Q: The target is the ribonuclease P protein component from Actinomycetota: MIGRIRHREVFSRLSKEGTYVRSHGLWCSLLLDDSLENAHIGYAIGRQVGGAVERNRIKRQLRALFGSRSGQLRPGWYLIGVTPKATGSTWNQLGTLVDRLIGQIEAKISQPTP

The starting antibody Fv, numbered sequentially along each chain, is: VH: QVQLQESGPGLVKPSETLSLTCTVSGGSVTSRDYSNGWIRQPPGKGLEWIGSIYYDGDTDYNPSLKSRVTISVDTSKNQFSLKMNSMTAADTAVYYCARTSQLLRIGGVRGSNPAIAYWGQGTLVTVSS VL: QSALTQPPSVSGAPGQRVAISCTGSSADNGIFSAIHWYQQLPRTAPKLLIYGNKPASSGVPDRFSGSQSGTSASLVITGLQPEDEADYFCQSLLMNLKAIVFGTGTKVTVL

The two are predicted to dock like this:
């Protein structure tokens, strides 16, 4: 089950305090939160990605892709962003980008601190 | 201690291609913890990010420069490089190689965003006939 | 334009407090991350001074502090010293573009 981010203060906190994770075509800023039952996801898809139809298509498909992969995300707040490198991606290509991002998220969470 | 050292020509003719190399010592050019990149500063002016290359070979570039910039890595020499085509007088600047890090702790969580933790000494590139 | 604007210069006498602002442009609706600060002494490379709201290393004097609210940030130097005369730059990440952005720069002059 994937929750949604509904509060402006959570988006502000993610921008200032979230852990940034880079991937091809996608990015993430996240804050883990064990008090949550699941991952809570918001999306950032700017005009650089394409027109409104393309942005809405990508957003809808990302929701489905993350929904089917909900068990791979630890409880927490996730802001998922899309860059122009993802413009025009098919469903299968977008699925590949999501899988890469999830792998990078896990790698970042598992890194030891200095 | 990681150190970065730029090398390449100090003078480039208009319309030609700038080629700079950064040698990394005290650490690997590829690491999941870091990215490498280039920043420039025209004399007496501010800093401009050119682009970054990541451990997996992916790149991100400043949109205003993207059409004429290529950043690459050579793991066998522990180096990364900048090529910038179609140089003009406006491209005269000190060029820094740089390495970002997110390993600094903020708010109880490992670093929120990349910061430029390591800078080379900088090399002046003059574009002149 | 996604830019971080700083005053061109600030000045103060030794011992005084100076503050340097860094304000993100709202014109392109960029999503800025935490603001970092760099000190650039004359003829040298910049050095990371403040990471978010924390000193970048134990070598950073206590008189330097940073804060951020929204797309605006401030670097404060309390008890200004002659060696603080330098250029100061803020920096953020525009997350939606994966682009590193520097502020316009501020020259601090110690009178």
């Amino acid at each position: 089950m994937i929750g949604r981010i509904r509060h402006r203060e959570v988006f502000s906190r993610l921008s200032k305090e979230g852990t940034y994770v880079r991937s091809h075509g996608l990015w993430c800023s996240l804050l883990l939160d064990d008090s949550l039952e699941n991952a809570h996801i918001g999306y950032a898809i700017g005009r650089q990605v394409g027109g409104a139809v393309e942005r809405n298509r990508i957003k809808r498909q990302l929701r489905a892709l993350f929904g089917s992969r909900s068990g791979q995300l630890r409880p927490g707040w996730y802001l998922i962003g899309v860059t122009p490198k993802a413009t025009g991606s098919t469903w299968n290509q977008l699925g590949t980008l999501v899988d890469r991002l999830i792998g990078q998220i896990e790698a970042k969470i598992s890194q030891p601190t200095p | 201690q990681v150190q970065l050292q730029e090398s390449g020509p100090g003078l480039v003719k208009p319309s030609e291609t700038l080629s700079l190399t950064c040698t990394v010592s005290g650490g690997s050019v590829t690491s999941r913890d870091y990215s490498n990149g280039w920043i420039r500063q025209p004399p007496g002016k501010g800093l401009e990010w050119i682009g970054s290359i990541y451990y997996d070979g992916d790149t991100d570039y400043n949109p205003s420069l993207k059409s004429r910039v290529t950043i690459s890595v050579d793991t066998s020499k522990n180096q990364f490089s900048l090529k910038m085509n179609s140089m003009t007088a406006a491209d005269t600047a000190v060029y820094y190689c740089a390495r970002t890090s997110q390993l600094l702790r903020i708010g109880g969580v490992r670093g929120s965003n990349p910061a430029i933790a390591y800078w080379g000494q900088g090399t002046l590139v003059t574009v002149s006939s | 334009q996604s830019a971080l604007t700083q005053p061109p210069s600030v000045s103060g006498a030794p011992g005084q407090r100076v503050a340097i602002s860094c304000t993100g442009s709202s014109a392109d609706n960029g999503i800025f991350s935490a603001i970092h600060w760099y000190q650039q002494l004359p003829r040298t490379a910049p050095k990371l001074l403040i990471y978010g709201n924390k000193p970048a290393s134990s070598g950073v004097p206590d008189r330097f502090s940073g804060s951020q609210s929204g797309t605006s940030a401030s670097l404060v130097i309390t008890g200004l010293q002659p060696e603080d005369e330098a250029d100061y730059f803020c920096q953020s990440l525009l997350m939606n573009l994966k682009a590193i952005v520097f502020g316009t720069g501020t020259k601090v002059t110690v009178l």

A: Every structure and binding outcome discussed here is a computational prediction, not a measurement.

Q: What does heavy Arg110→Gly do in the first round?

A: It is expected to hurt. In CDR-H3, the arginine lies against target Lys108 and Gln111 and hydrogen-bonds to both. Glycine, with no side chain, only grazes target Glu17. Heavy Gln102 also loses its hydrogen bond to the target's Tyr20 backbone.

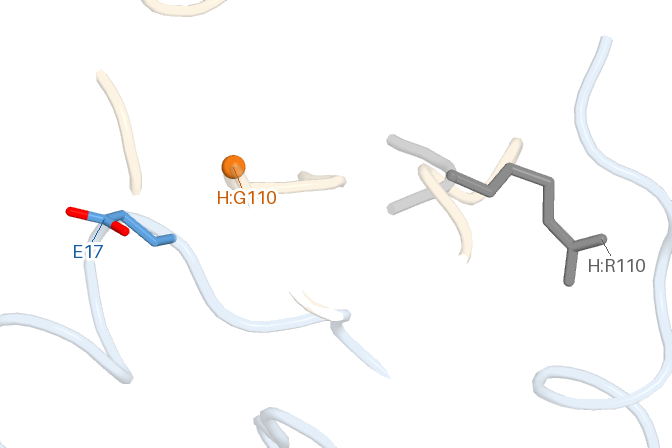
Heavy Arg110→Gly near target Glu17, with the old binder overlaid on the new pose (old residue gray, new orange, target blue). These views use one predicted model apiece and draw its polar contacts as dashes; only those that persist from model to model count as bonds in the text.

Q: What about heavy Asp33→Ser together with light Asn29→Asp?

A: The pair ranks far worse. Beforehand, Asp33 in CDR-H1 just brushes target Gln111, and Asn29 in CDR-L1 has no consistent partner. Afterwards the antibody cannot be placed reliably, and neither substitution can be blamed individually.

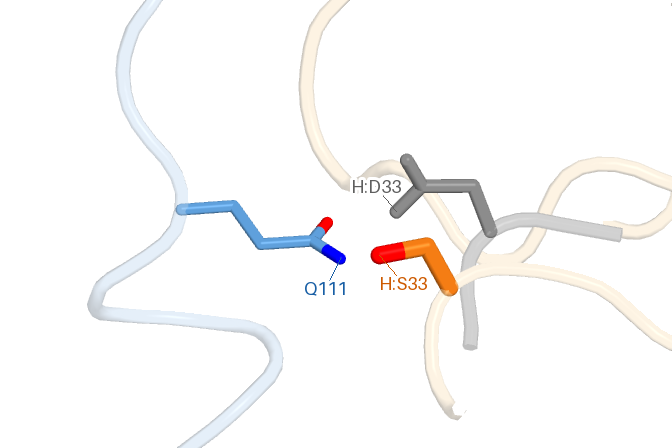
Heavy Asp33→Ser, shown with target Gln111.

Q: How does heavy Tyr55→His fare?

A: It comes out far behind. The CDR-H2 tyrosine hydrogen-bonds to target Gln104, whereas the shorter histidine finds no stable contact. Target Arg22 switches its salt bridge from heavy Asp56 to heavy Asp60, and heavy Gln102 and Arg110 each lose a bond to the target backbone, suggesting a disturbance that spreads into CDR-H3.

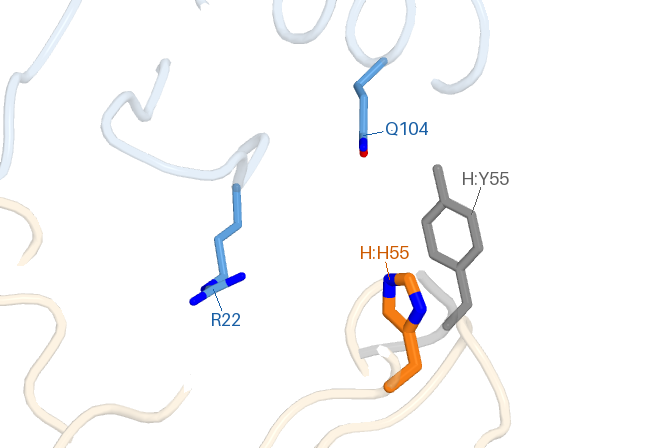
Heavy Tyr55→His with target Arg22 and Gln104.

Q: And heavy Arg110→Ser?

A: This ranks worse than the working design, still the starting sequence. Serine can hydrogen-bond, but it is probably too short to replace arginine against target Lys108 and Gln111, and it makes no lasting contact.

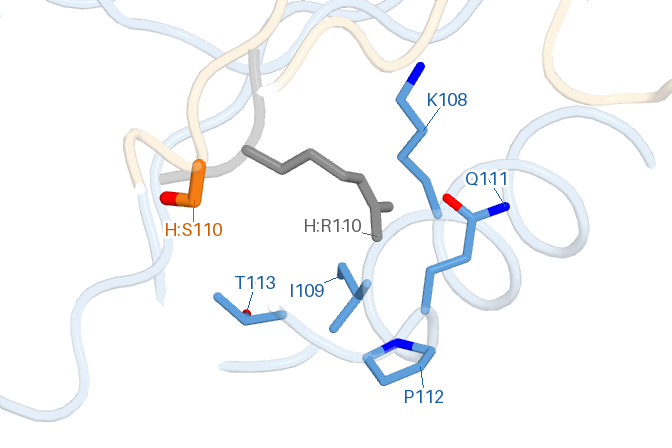
Heavy Arg110→Ser with target Lys108, Gln111 and their neighbours.

Q: What happens with heavy Asp60→Trp?

A: The substitution is predicted to be damaging. This CDR-H2 aspartate forms a salt bridge with target Lys85. Bulky, neutral tryptophan cannot pair with that charge in the same way and finds no other partner, and the antibody adopts a different pose.

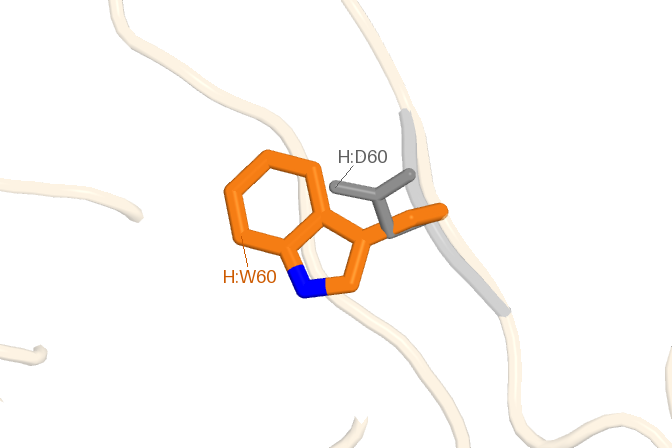
Heavy Asp60→Trp, with the old binder overlaid on the new pose and no target residue near enough to draw.

Q: How about heavy Arg110→Glu?

A: It comes out behind. Glutamate keeps none of arginine's contacts, even though target Lys108 carries the opposite charge. Taken with glycine and serine, this suggests that arginine's reach and its ability to donate hydrogen bonds to backbone are what count.

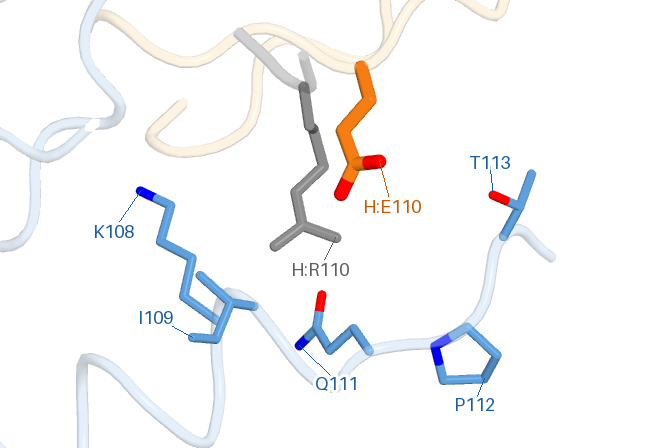
Heavy Arg110→Glu with target Lys108, Gln111 and surrounding residues.

Q: What does light Asn96→Phe bring?

A: It is expected to hurt. The CDR-L3 asparagine lightly touches target Trp27, Gln48, Val82 and Thr83, while phenylalanine settles against target Trp27, Ala44 and Gly46. However, heavy Gln102 loses its bond to target Tyr20, and heavy Arg110 loses part of its hold on target Lys108 and Gln111. Those losses may outweigh the local packing.

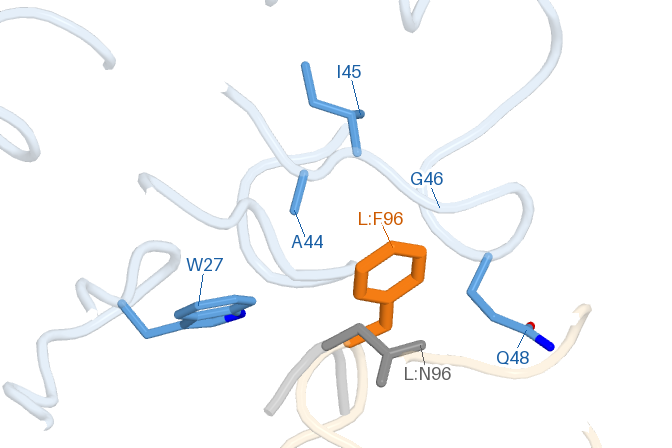
Light Asn96→Phe with target Trp27, Ala44, Ile45, Gly46 and Gln48.

Q: And light Met95→Val?

A: That ranks far worse, so the working design stays unchanged. This CDR-L3 methionine nestles against target Ser15, Tyr20 and Trp27, and its backbone hydrogen-bonds to that tryptophan. With valine, no dependable pose emerges. A short, branched side chain plausibly cannot fill the space that flexible methionine occupies.

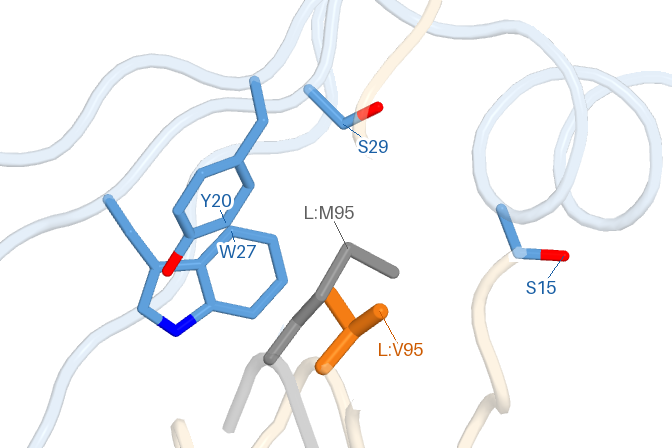
Light Met95→Val with target Ser15, Tyr20, Trp27 and Ser29.

Q: What if heavy Tyr55→His is combined with heavy Asn113→Lys?

A: The pair is predicted to be advantageous and becomes the working design. Asn113 in CDR-H3 only skims target Ser15 and Tyr20. Lysine lies along Tyr20 and hydrogen-bonds to target Ser29 and the backbone of target Leu14, Ser15 and Gly18. Its positive tip should suit the carbonyls exposed at this helix end.

Heavy His55 merely grazes target Gln104, giving up tyrosine's bond, while heavy Asp60 gains a salt bridge to target Arg22 and heavy Leu103 meets target Gln111. Since histidine alone ranks far worse, the lysine appears to supply the gain.

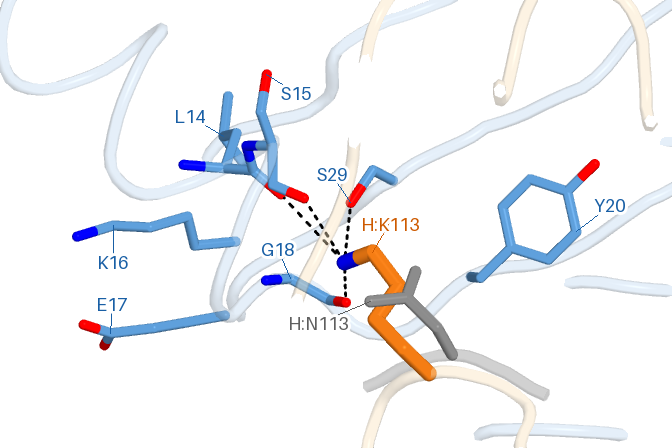
Heavy Asn113→Lys with target Leu14 through Gly18, Tyr20 and Ser29.

Q: How does light Asn29→Asp do on this background?

A: It comes out ahead and is carried forward. Asparagine now brushes target Arg47, and aspartate brushes both Arg47 and Gln48. A negative charge near that arginine may be favorable, but the contacts do not really explain the result, as heavy Gln102, Leu103 and Lys113 all lose some contact.

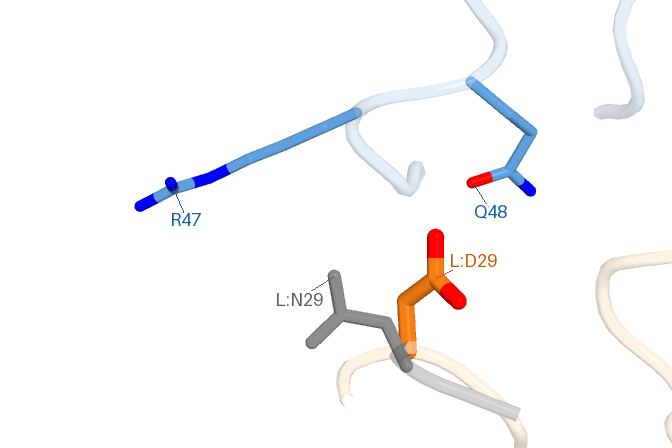
Light Asn29→Asp with target Arg47 and Gln48.

Q: What about light Met95→Pro?

A: It is predicted to be very damaging. Proline retains the packing and backbone bond with target Trp27 but loses target Ser15 and Tyr20. Heavy Gln102 and Lys113 also lose contacts with that tyrosine, although light Asn96 gains some with Trp27. As with valine, the likely problem is insufficient reach.

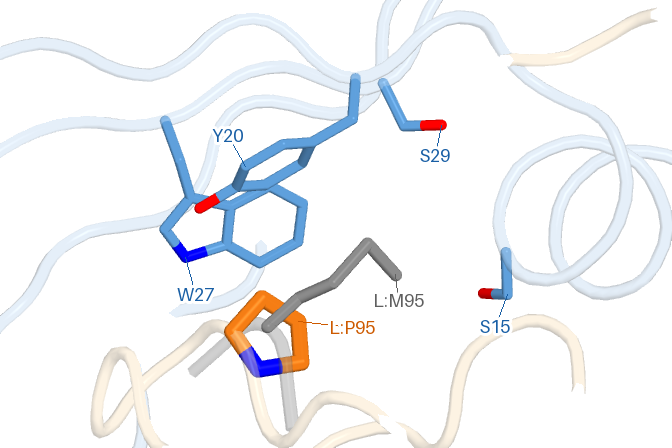
Light Met95→Pro with target Ser15, Tyr20, Trp27 and Ser29.

Q: And heavy Asp33→Ser as a single substitution?

A: It falls far behind in the prediction. In the working design, aspartate hydrogen-bonds to target Gln111, while serine holds no contact. Heavy Gln102 also trades its bond to target Tyr20 for one to target Lys108. Aspartate's length or charge may help position these loops. This could explain the second round too, though both serine variants also carry light Asp29.

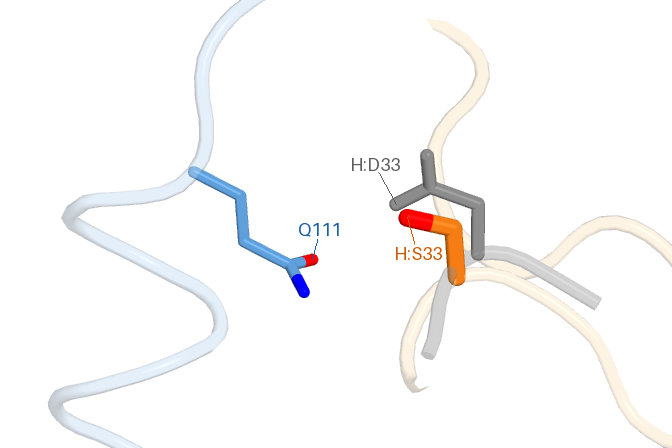
Heavy Asp33→Ser alongside target Gln111.

Q: What does light Lys98→Ala do?

A: It ranks far better and joins the working design. The CDR-L3 lysine rests against target Trp27 and Thr83 and bonds to the target's Ser23 backbone, but it puts a positive charge near target Arg22. Alanine only grazes Thr83, so relief from repulsion probably outweighs the lost contacts. Meanwhile, heavy Gln102 regains its packing against target Tyr20, heavy Lys113 recovers its bond to target Leu14, and heavy Arg110 leans on target Thr113.

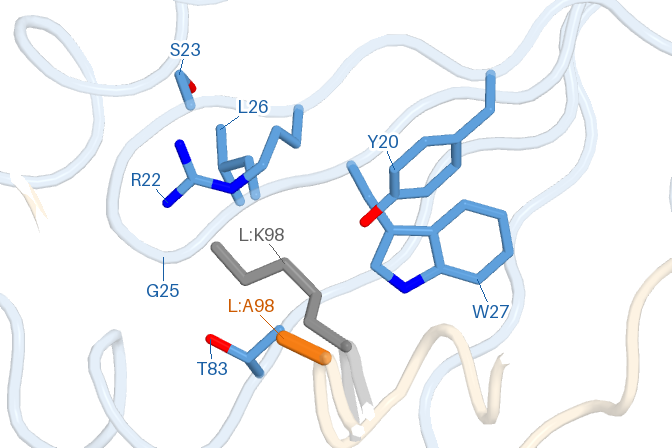
Light Lys98→Ala with target residues including Arg22, Ser23, Trp27 and Thr83.

Q: How does heavy Arg32→Leu fare?

A: It is predicted to be tolerated, ranking about the same, and is not adopted. By now this CDR-H1 arginine only skims target Gln104 and Ala107. Leucine makes a nonpolar contact with Ala107, with no evident benefit.

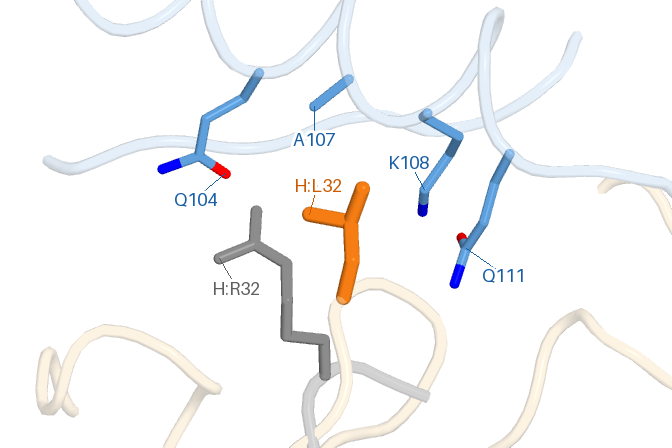
Heavy Arg32→Leu with target Gln104, Ala107, Lys108 and Gln111.

Q: Which design is best overall?

A: The one carrying heavy Tyr55→His and Asn113→Lys with light Asn29→Asp and Lys98→Ala. It ranks far better than the start, and its interface is predicted with confidence.

Its sequence is: VH: QVQLQESGPGLVKPSETLSLTCTVSGGSVTSRDYSNGWIRQPPGKGLEWIGSIYHDGDTDYNPSLKSRVTISVDTSKNQFSLKMNSMTAADTAVYYCARTSQLLRIGGVRGSKPAIAYWGQGTLVTVSS VL: QSALTQPPSVSGAPGQRVAISCTGSSADDGIFSAIHWYQQLPRTAPKLLIYGNKPASSGVPDRFSGSQSGTSASLVITGLQPEDEADYFCQSLLMNLAAIVFGTGTKVTVL

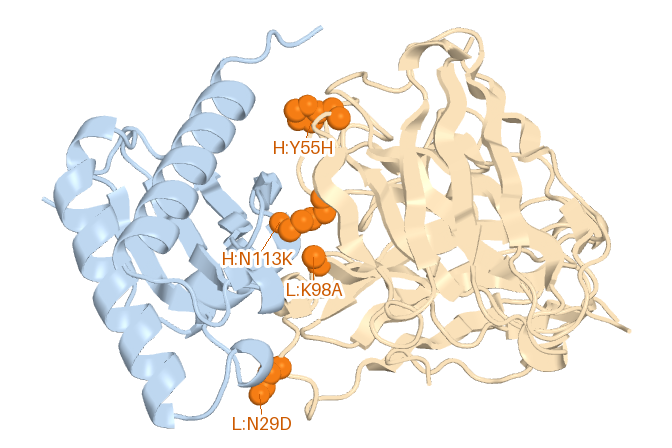
The whole final complex, with the target pale blue, the binder pale orange and side chains that differ from the start as orange spheres.

Q: What does this target want from a binder?

A: The predictions favor nonpolar packing around target Tyr20 and Trp27, supplied by the long side chain of light Met95 along with light Ile31, light Leu93 and heavy Pro114. They favor long, positive hydrogen-bond donors in CDR-H3: Lys113 for the helix end near target Gly18, and Arg110 for the target's C-terminal stretch.

Acidic heavy Asp58 and Asp60 suit target Arg22 and Lys85, with a small, neutral residue preferred at light position 98. Aspartate is also favored at heavy 33 and light 29, for less certain reasons.

The predictions argue against positive charge beside target Arg22, shorter side chains at light 95 or heavy 110, and bulky aromatics at heavy 60 or light 96. Histidine at heavy 55 fares well only alongside heavy Lys113.